Mutating a minibinder against a DUF6907 protein

The target was a DUF6907 domain-containing protein from Nocardioides.

Target sequence: MDDQRPTWLQESCPAWCTREHEEDDHPADRYHASEATFLPAIAATADTVPAASSADAVELIIHIRRQLDDPTDWVTVEPAQTRLPRLTLTRESAARLVRALAEQLDRDA

Starting binder sequence: SVEQEFQFFILAAYFFVKRYKKNRRLNIEELKNLKDLIREAKLLELIASRNKRKYKNFYKEIKEAKKELREVRDDYERRKRQ

Here is the predicted structure of the unmutated complex.
């Protein structure tokens, strides 16, 4: 039995949206987002052939976003460090990436 | 620590906004810093949201700082057009 939704929010939230929407949200913050997954990982610190001596523990932050009035879902994989690059793909491209990764990993089986 | 990173960011954002309000100008370096602060605010908001109970006050302060930084950018862009 929630109070009135923000006046700028004219659409239903996707089922996965956990972002709180407030009347005074800045226009750039007016979007839907999932609860983030925090994935521990071991990543190479260099852009060359990876080695154990150049590896670090990082945390990857994964979530889905959708802009208002736009049916496109975007999946973001973002390291929890501001200087590292992030990857943002459409939901469809992210699905293809999952499949491609699975195929590569199966080659050792 | 994560809490120290939250505190440093909140202070940096506060002083950036305060400085901007004195003269309403941003040079090239300050524009880059503004963009970096907004990017950092978005990342820290996500990190703080990992445990909203533990980081409740930080989460709220980071969100408010992000809003103020975006308003600085909006104000700067509006003034630049005049």
């Amino acid at each position: 039995m929630d109070d009135q939704r923000p006046t700028w929010l004219q659409e239903s939230c996707p089922a996965w949206c956990t972002r709180e929407h407030e009347e005074d949200d800045h226009p750039a913050d007016r979007y839907h987002a999932s609860e983030a997954t925090f994935l521990p990982a071991i990543a190479a610190t260099a852009d060359t052939v990876p080695a154990a001596s150049s590896a670090d523990a990082v945390e990857l932050i994964i979530h889905i976003r959708r802009q208002l009035d736009d049916p496109t879902d975007w999946v973001t994989v973002e390291p929890a460090q501001t200087r590292l690059p992030r990857l943002t793909l459409t939901r469809e491209s992210a699905a293809r990436l999952v499949r491609a990764l699975a195929e590569q990993l199966d080659r050792d089986a | 620590s994560v809490e120290q990173e939250f505190q440093f960011f909140i202070l940096a954002a506060y002083f950036f906004v305060k400085r901007y309000k004195k003269n309403r100008r941003l040079n090239i370096e300050e524009l880059k810093n503004l963009k970096d602060l907004i990017r950092e605010a978005k990342l820290l908001e996500l990190i703080a949201s990992r445990n909203k109970r533990k980081y409740k006050n930080f989460y709220k302060e980071i969100k408010e700082a992000k809003k103020e930084l975006r308003e600085v950018r909006d104000d700067y862009e509006r003034r630049k057009r005049q």

Every structure and binding outcome described here was predicted by computation, and none was measured.

When binder Ile47 was mutated to Tyr, the target gained a tighter predicted partner. In the binder's second helix, isoleucine had only grazed target Phe38, Ile61 and Ala80. Tyrosine packed against target Phe38 and Glu59 and hydrogen-bonded to the glutamate. Its larger ring probably covered these strand residues better, offsetting some packing lost by binder Leu43 and Leu46. This variant became the parent sequence.

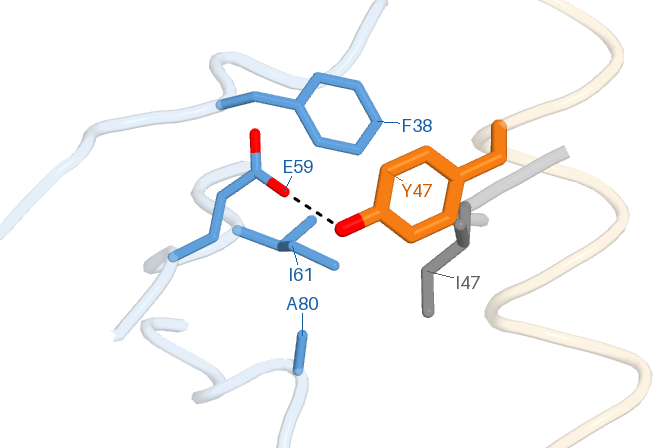
Binder Ile47 to Tyr, with the old side chain gray, the new one orange, and target Phe38, Glu59, Ile61 and Ala80 blue. Each close-up shows one of several predicted models, with close polar atoms joined by dashes; the text goes by what most predictions agree on, which may be fewer bonds.

With Leu43 to Met, Tyr59 to His and Asp74 to Asn introduced together, the computed verdict was severe impairment. Leu43 had rested on target Glu78, Tyr59 had brushed target Glu20, and Asp74 had hydrogen-bonded to target His26. The variant could not be placed reliably on the target and was discarded, with no single mutation identifiable as the cause.

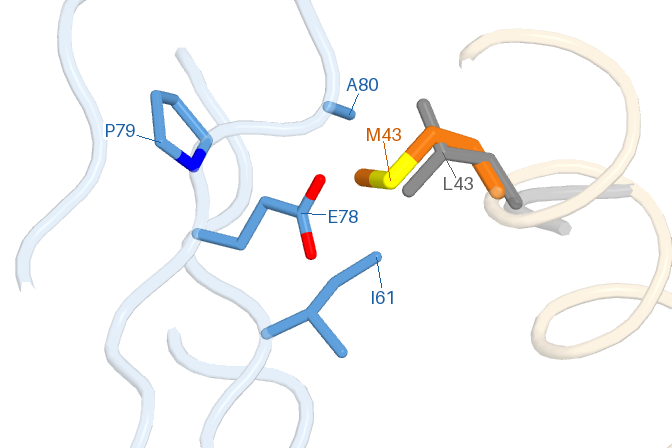
Binder Leu43 to Met, beside target Ile61, Glu78, Pro79 and Ala80.

Mutated from Tyr47 to Trp, the binder was predicted to bind about as strongly as before. Tryptophan kept the packing on target Phe38, although binder residues 47 and 50 both lost their bonds to target Glu59. This suggested that an aromatic ring mattered more than the hydrogen bond. Tyrosine was retained.

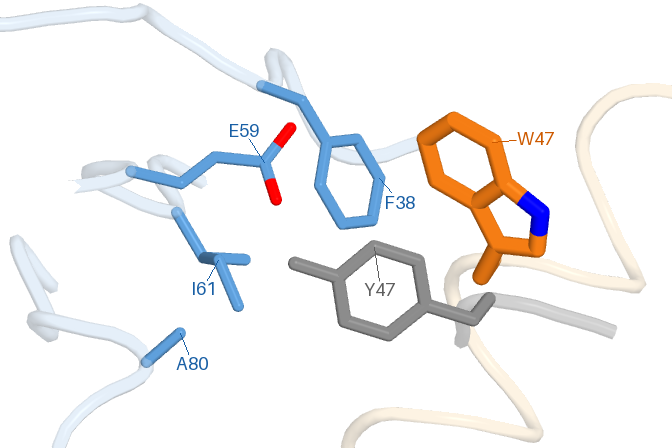
Binder Tyr47 to Trp, beside target Phe38, Glu59, Ile61 and Ala80.

Prediction placed Lys63 to Arg, in the binder's third helix, above the parent sequence. Lysine had formed a salt bridge with target Glu22. Arginine instead paired with target Asp25 and hydrogen-bonded to the backbone of target Glu20, while binder Lys52 gained a hydrogen bond to the backbone of target Thr18. Arginine's broad charged group may have suited this acidic loop, despite the nearby positive charge of target Arg19. The mutation was kept.

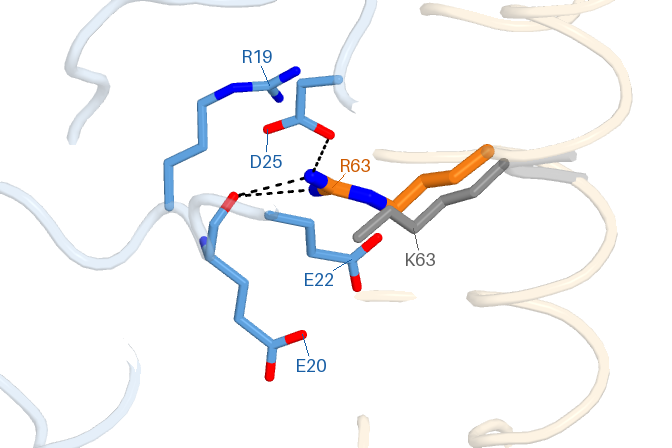
Binder Lys63 to Arg, with target Arg19, Glu20, Glu22 and Asp25.

Where Tyr59 was changed to Phe, modelled affinity was essentially preserved. Both rings made only glancing contact with target Glu20, so the hydroxyl appeared to contribute little. The parent sequence stayed as it was.

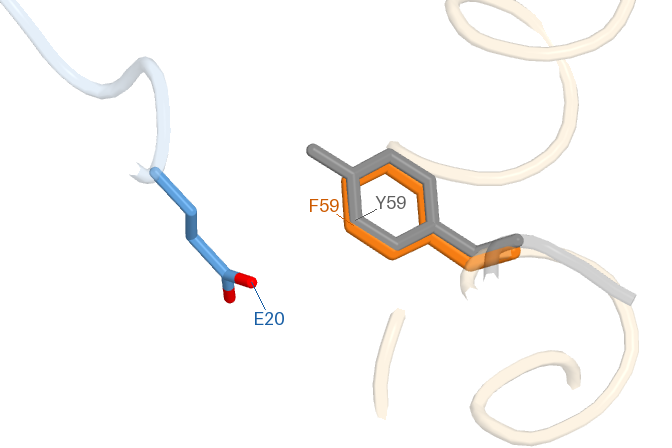
Binder Tyr59 to Phe, next to target Glu20.

Engineering in Lys52 to Tyr and Lys67 to His gave the target a far looser predicted partner. Lys52, in a binder loop, had bonded to the backbone of target Thr18 and paired with target Glu20, while Lys67 had paired with target Asp24. No dependable model of the complex emerged. Removing positive charges that faced an acidic loop was a plausible cause, and neither mutation was kept.

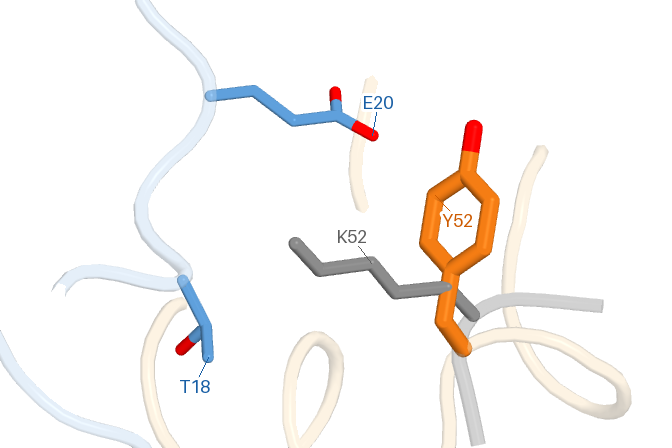
Binder Lys52 to Tyr near target Thr18 and Glu20, with the variant laid onto the earlier design's pose.

For Arg50 to Tyr, Arg63 to Asn and Arg70 to His together, the computed verdict was a large impairment. These arginines had formed salt bridges with target Glu59, Asp25 and Asp29, respectively. Their largely neutral replacements presumably could not supply that attraction, although the variant's position was too uncertain to assign new contacts. All three arginines stayed.

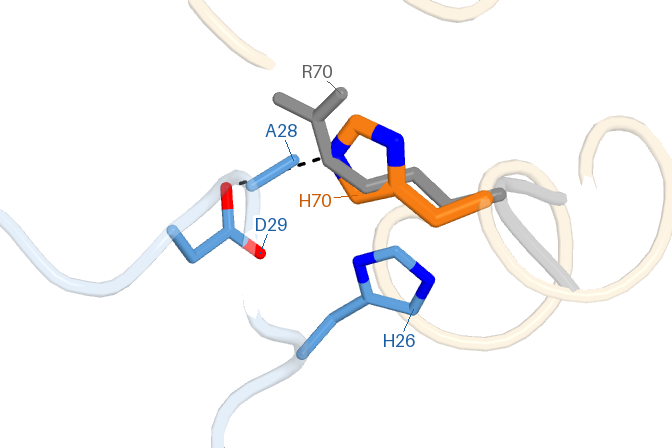
Binder Arg70 to His, with target His26, Ala28 and Asp29.

Carrying Asp74 to Thr, the binder was expected to bind less strongly. Aspartate had hydrogen-bonded to target His26, which threonine scarcely reached. A carboxylate seemed the better partner for this histidine, and Asp74 was retained.

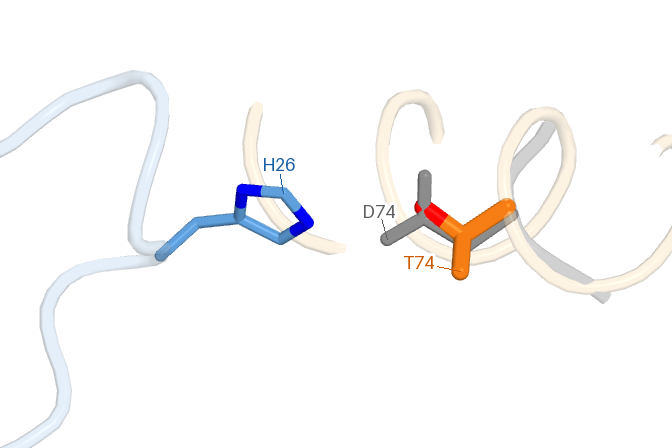
Binder Asp74 to Thr, next to target His26.

Prediction put Arg70 to Glu far below the parent sequence. Arginine had lain across target His26, Ala28 and Asp29, forming a salt bridge with the aspartate. Glutamate probably turned that attraction into repulsion. The variant had no reliable bound arrangement and was dropped.

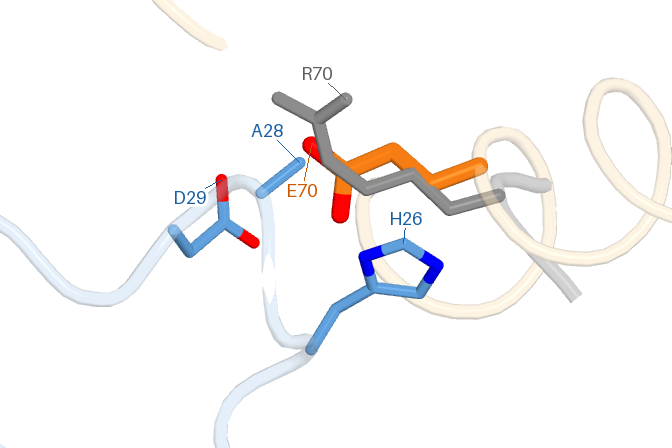
Binder Arg70 to Glu, with target His26, Ala28 and Asp29.

Where Lys56 was changed to Arg, predicted affinity climbed. This third-helix lysine had made no lasting contact with the target, whereas arginine formed a salt bridge with target Glu20, perhaps through its slightly longer reach. Binder Tyr59 also settled against that glutamate. Arg56 joined the parent sequence.

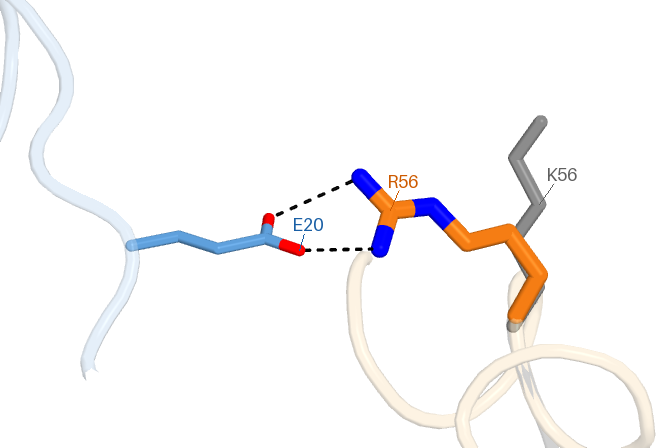
Binder Lys56 to Arg, next to target Glu20.

With Tyr47 to Met engineered in, the target had a looser predicted partner. Methionine only skimmed target Phe38 and Ala80, giving up the ring's packing and the hydrogen bond to target Glu59. Binder Tyr59 also lost its packing on target Glu20. A flexible hydrophobic chain was apparently no substitute for an aromatic ring, and Tyr47 stayed.

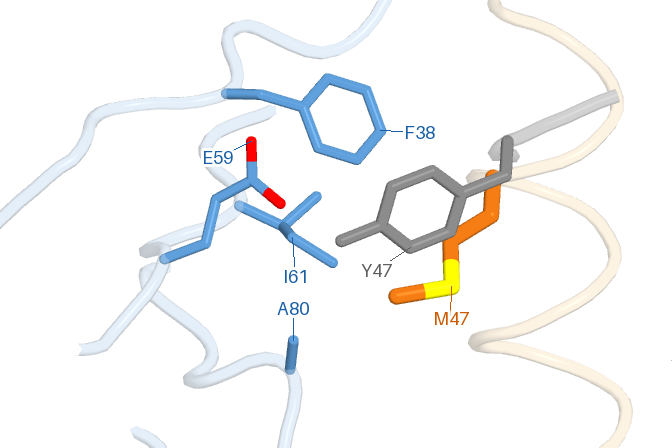
Binder Tyr47 to Met, beside target Phe38, Glu59, Ile61 and Ala80.

When Tyr59 to Phe was introduced again, now alongside Arg56, the computed verdict was no appreciable change. This time both rings packed against target Glu20, although binder Arg63 lost its packing there in the variant. The hydroxyl again seemed dispensable, but the mutation was not adopted.

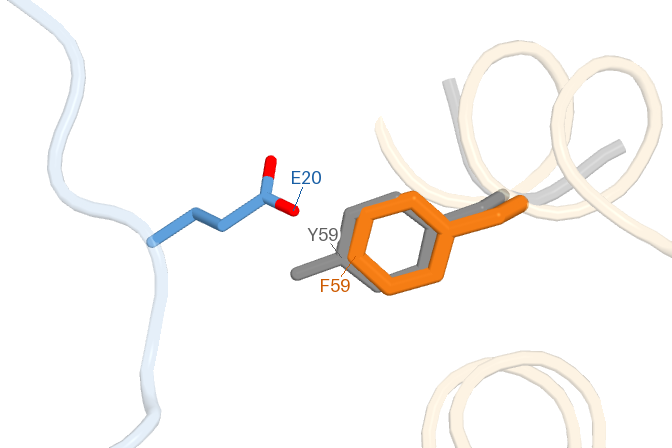
Binder Tyr59 to Phe, shown with target Glu20.

With Lys42 to Asp and Leu43 to Ile in its second helix, the binder was predicted to bind more strongly. Lys42 had sat near the like charge of target Arg86. Aspartate removed that conflict, though it approached another like charge, target Asp29. Leu43 had packed on target Ala80 in the parent sequence, and isoleucine reached target Glu78 as well. Nearby, binder Arg39 gained contacts with target Leu84 and Arg86, and binder Leu46 with target Ile61. Either charge relief or better packing could have been responsible, and both mutations were kept.

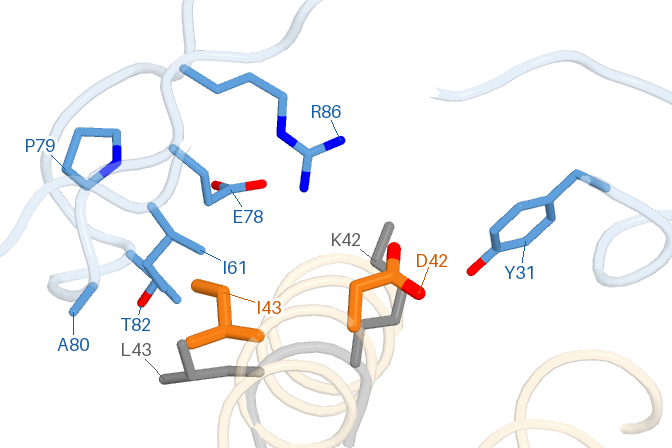
Binder Leu43 to Ile and Lys42 to Asp, among target residues including Glu78, Ala80 and Arg86.

Prediction ranked the combination of Asn57 to Asp, Lys66 to Arg and Glu71 to Leu above the parent sequence. Arg66 preserved lysine's salt bridge with target Asp29 and added packing against it. Leu71 lay against target His26, which glutamate had hardly touched, while binder residue 57 made no steady contact in either form. Binder Asp42 also gained a salt bridge with target Arg86. The added contacts probably helped, although no mutation was tested alone, and all three were carried forward.

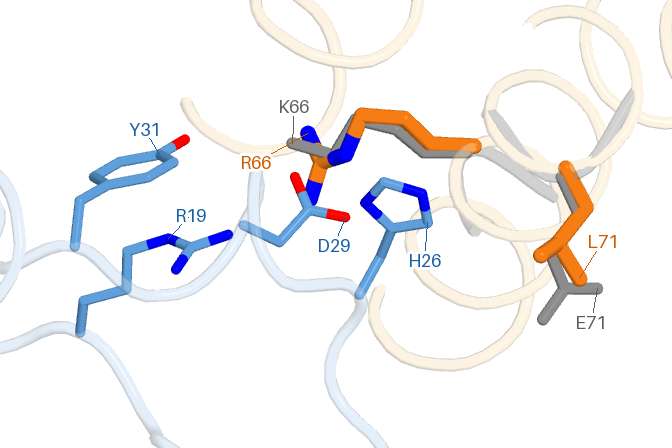
Binder Lys66 to Arg and Glu71 to Leu, with target Arg19, His26, Asp29 and Tyr31.

Where Tyr47 to Asp and Lys67 to Asn were made together, modelled affinity fell. Tyrosine had covered target Phe38, Glu59, Ile61 and Ala80, whereas aspartate lost this packing and put a negative charge near the glutamate. Asn67 kept a hydrogen bond to the backbone of target Asp24 but lost the salt bridge. Binder Arg50 gained a salt bridge with target Glu59, apparently too little compensation, and the variant was set aside.

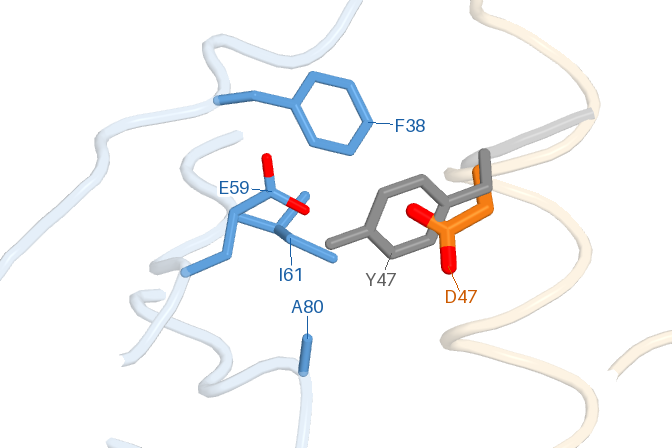
Binder Tyr47 to Asp, beside target Phe38, Glu59, Ile61 and Ala80.

Engineering in Tyr47 to Ile, Arg63 to Lys and Arg66 to Lys, all reversions, gave the target a much looser predicted partner. Of tyrosine's contacts, Ile47 kept only target Phe38. Lys63 lost the salt bridge with target Asp25, and Lys66 still paired with target Asp29 but traded packing there for a hydrogen bond to target Tyr31. The bridge from binder Asp42 to target Arg86 also disappeared. Since net charge was unchanged, side-chain shape and reach probably mattered. The parent sequence was retained.

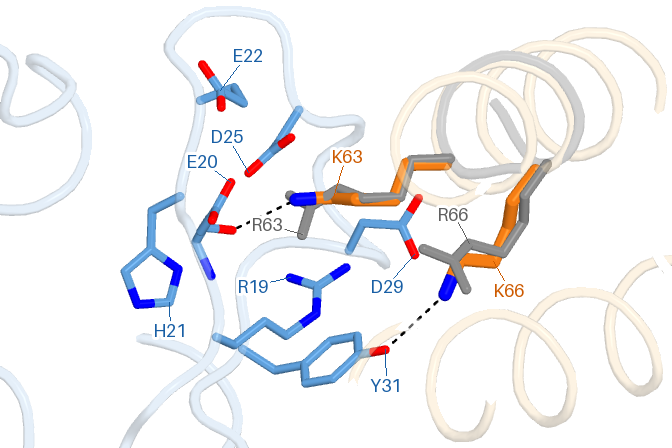
Binder Arg63 to Lys and Arg66 to Lys, among target residues including Arg19, Glu20, Asp25, Asp29 and Tyr31.

The best design therefore differed from the start by carrying Asp42, Ile43, Tyr47, Arg56, Asp57, Arg63, Arg66 and Leu71. It was predicted to bind far better than the starting binder, and its interface was modelled with confidence.

Best binder sequence: SVEQEFQFFILAAYFFVKRYKKNRRLNIEELKNLKDLIREADILELYASRNKRKYRDFYKEIREARKELRLVRDDYERRKRQ

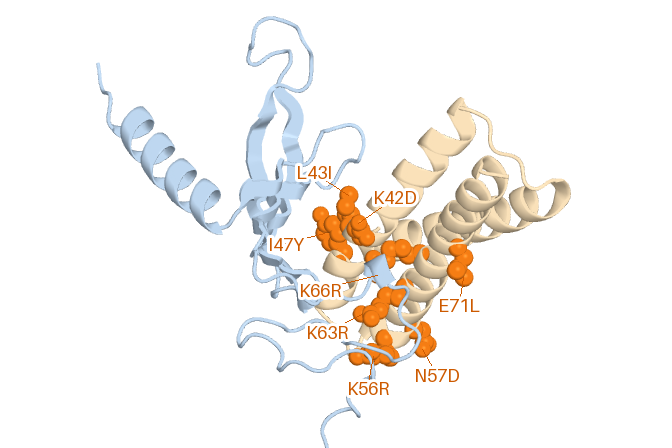
The whole final complex, with the target pale blue, the binder pale orange, and side chains that differ from the start as orange spheres.

Against the target's strands and adjoining loop, the predictions favored packing from the binder's second helix. The clearest preference was for an aromatic residue, Tyr or Trp, at binder position 47 against target Phe38. Hydrophobic Ile43 and Leu46 extended this binder patch, with Arg39 and Arg50 at its ends. Alongside it, acidic binder residues Asp42 and Glu45 paired with target Arg86 and Arg19, respectively.

Along the target's acidic stretch from Glu20 to Asp29, the predictions favored long, positive side chains. Arginine outperformed lysine at binder positions 56 and 63, and binder Lys52, Arg66, Lys67 and Arg70 supplied further salt bridges. Target His26 was met by a hydrogen bond from binder Asp74 and packing from binder Leu71, while either Tyr or Phe served at binder position 59. The choices the predictions argued against were Ile or Met at binder position 47, Glu at 70 and Thr at 74. Replacing several of the binder's salt-bridging lysines or arginines with neutral residues was also strongly disfavored, although those mutations were tested only in groups.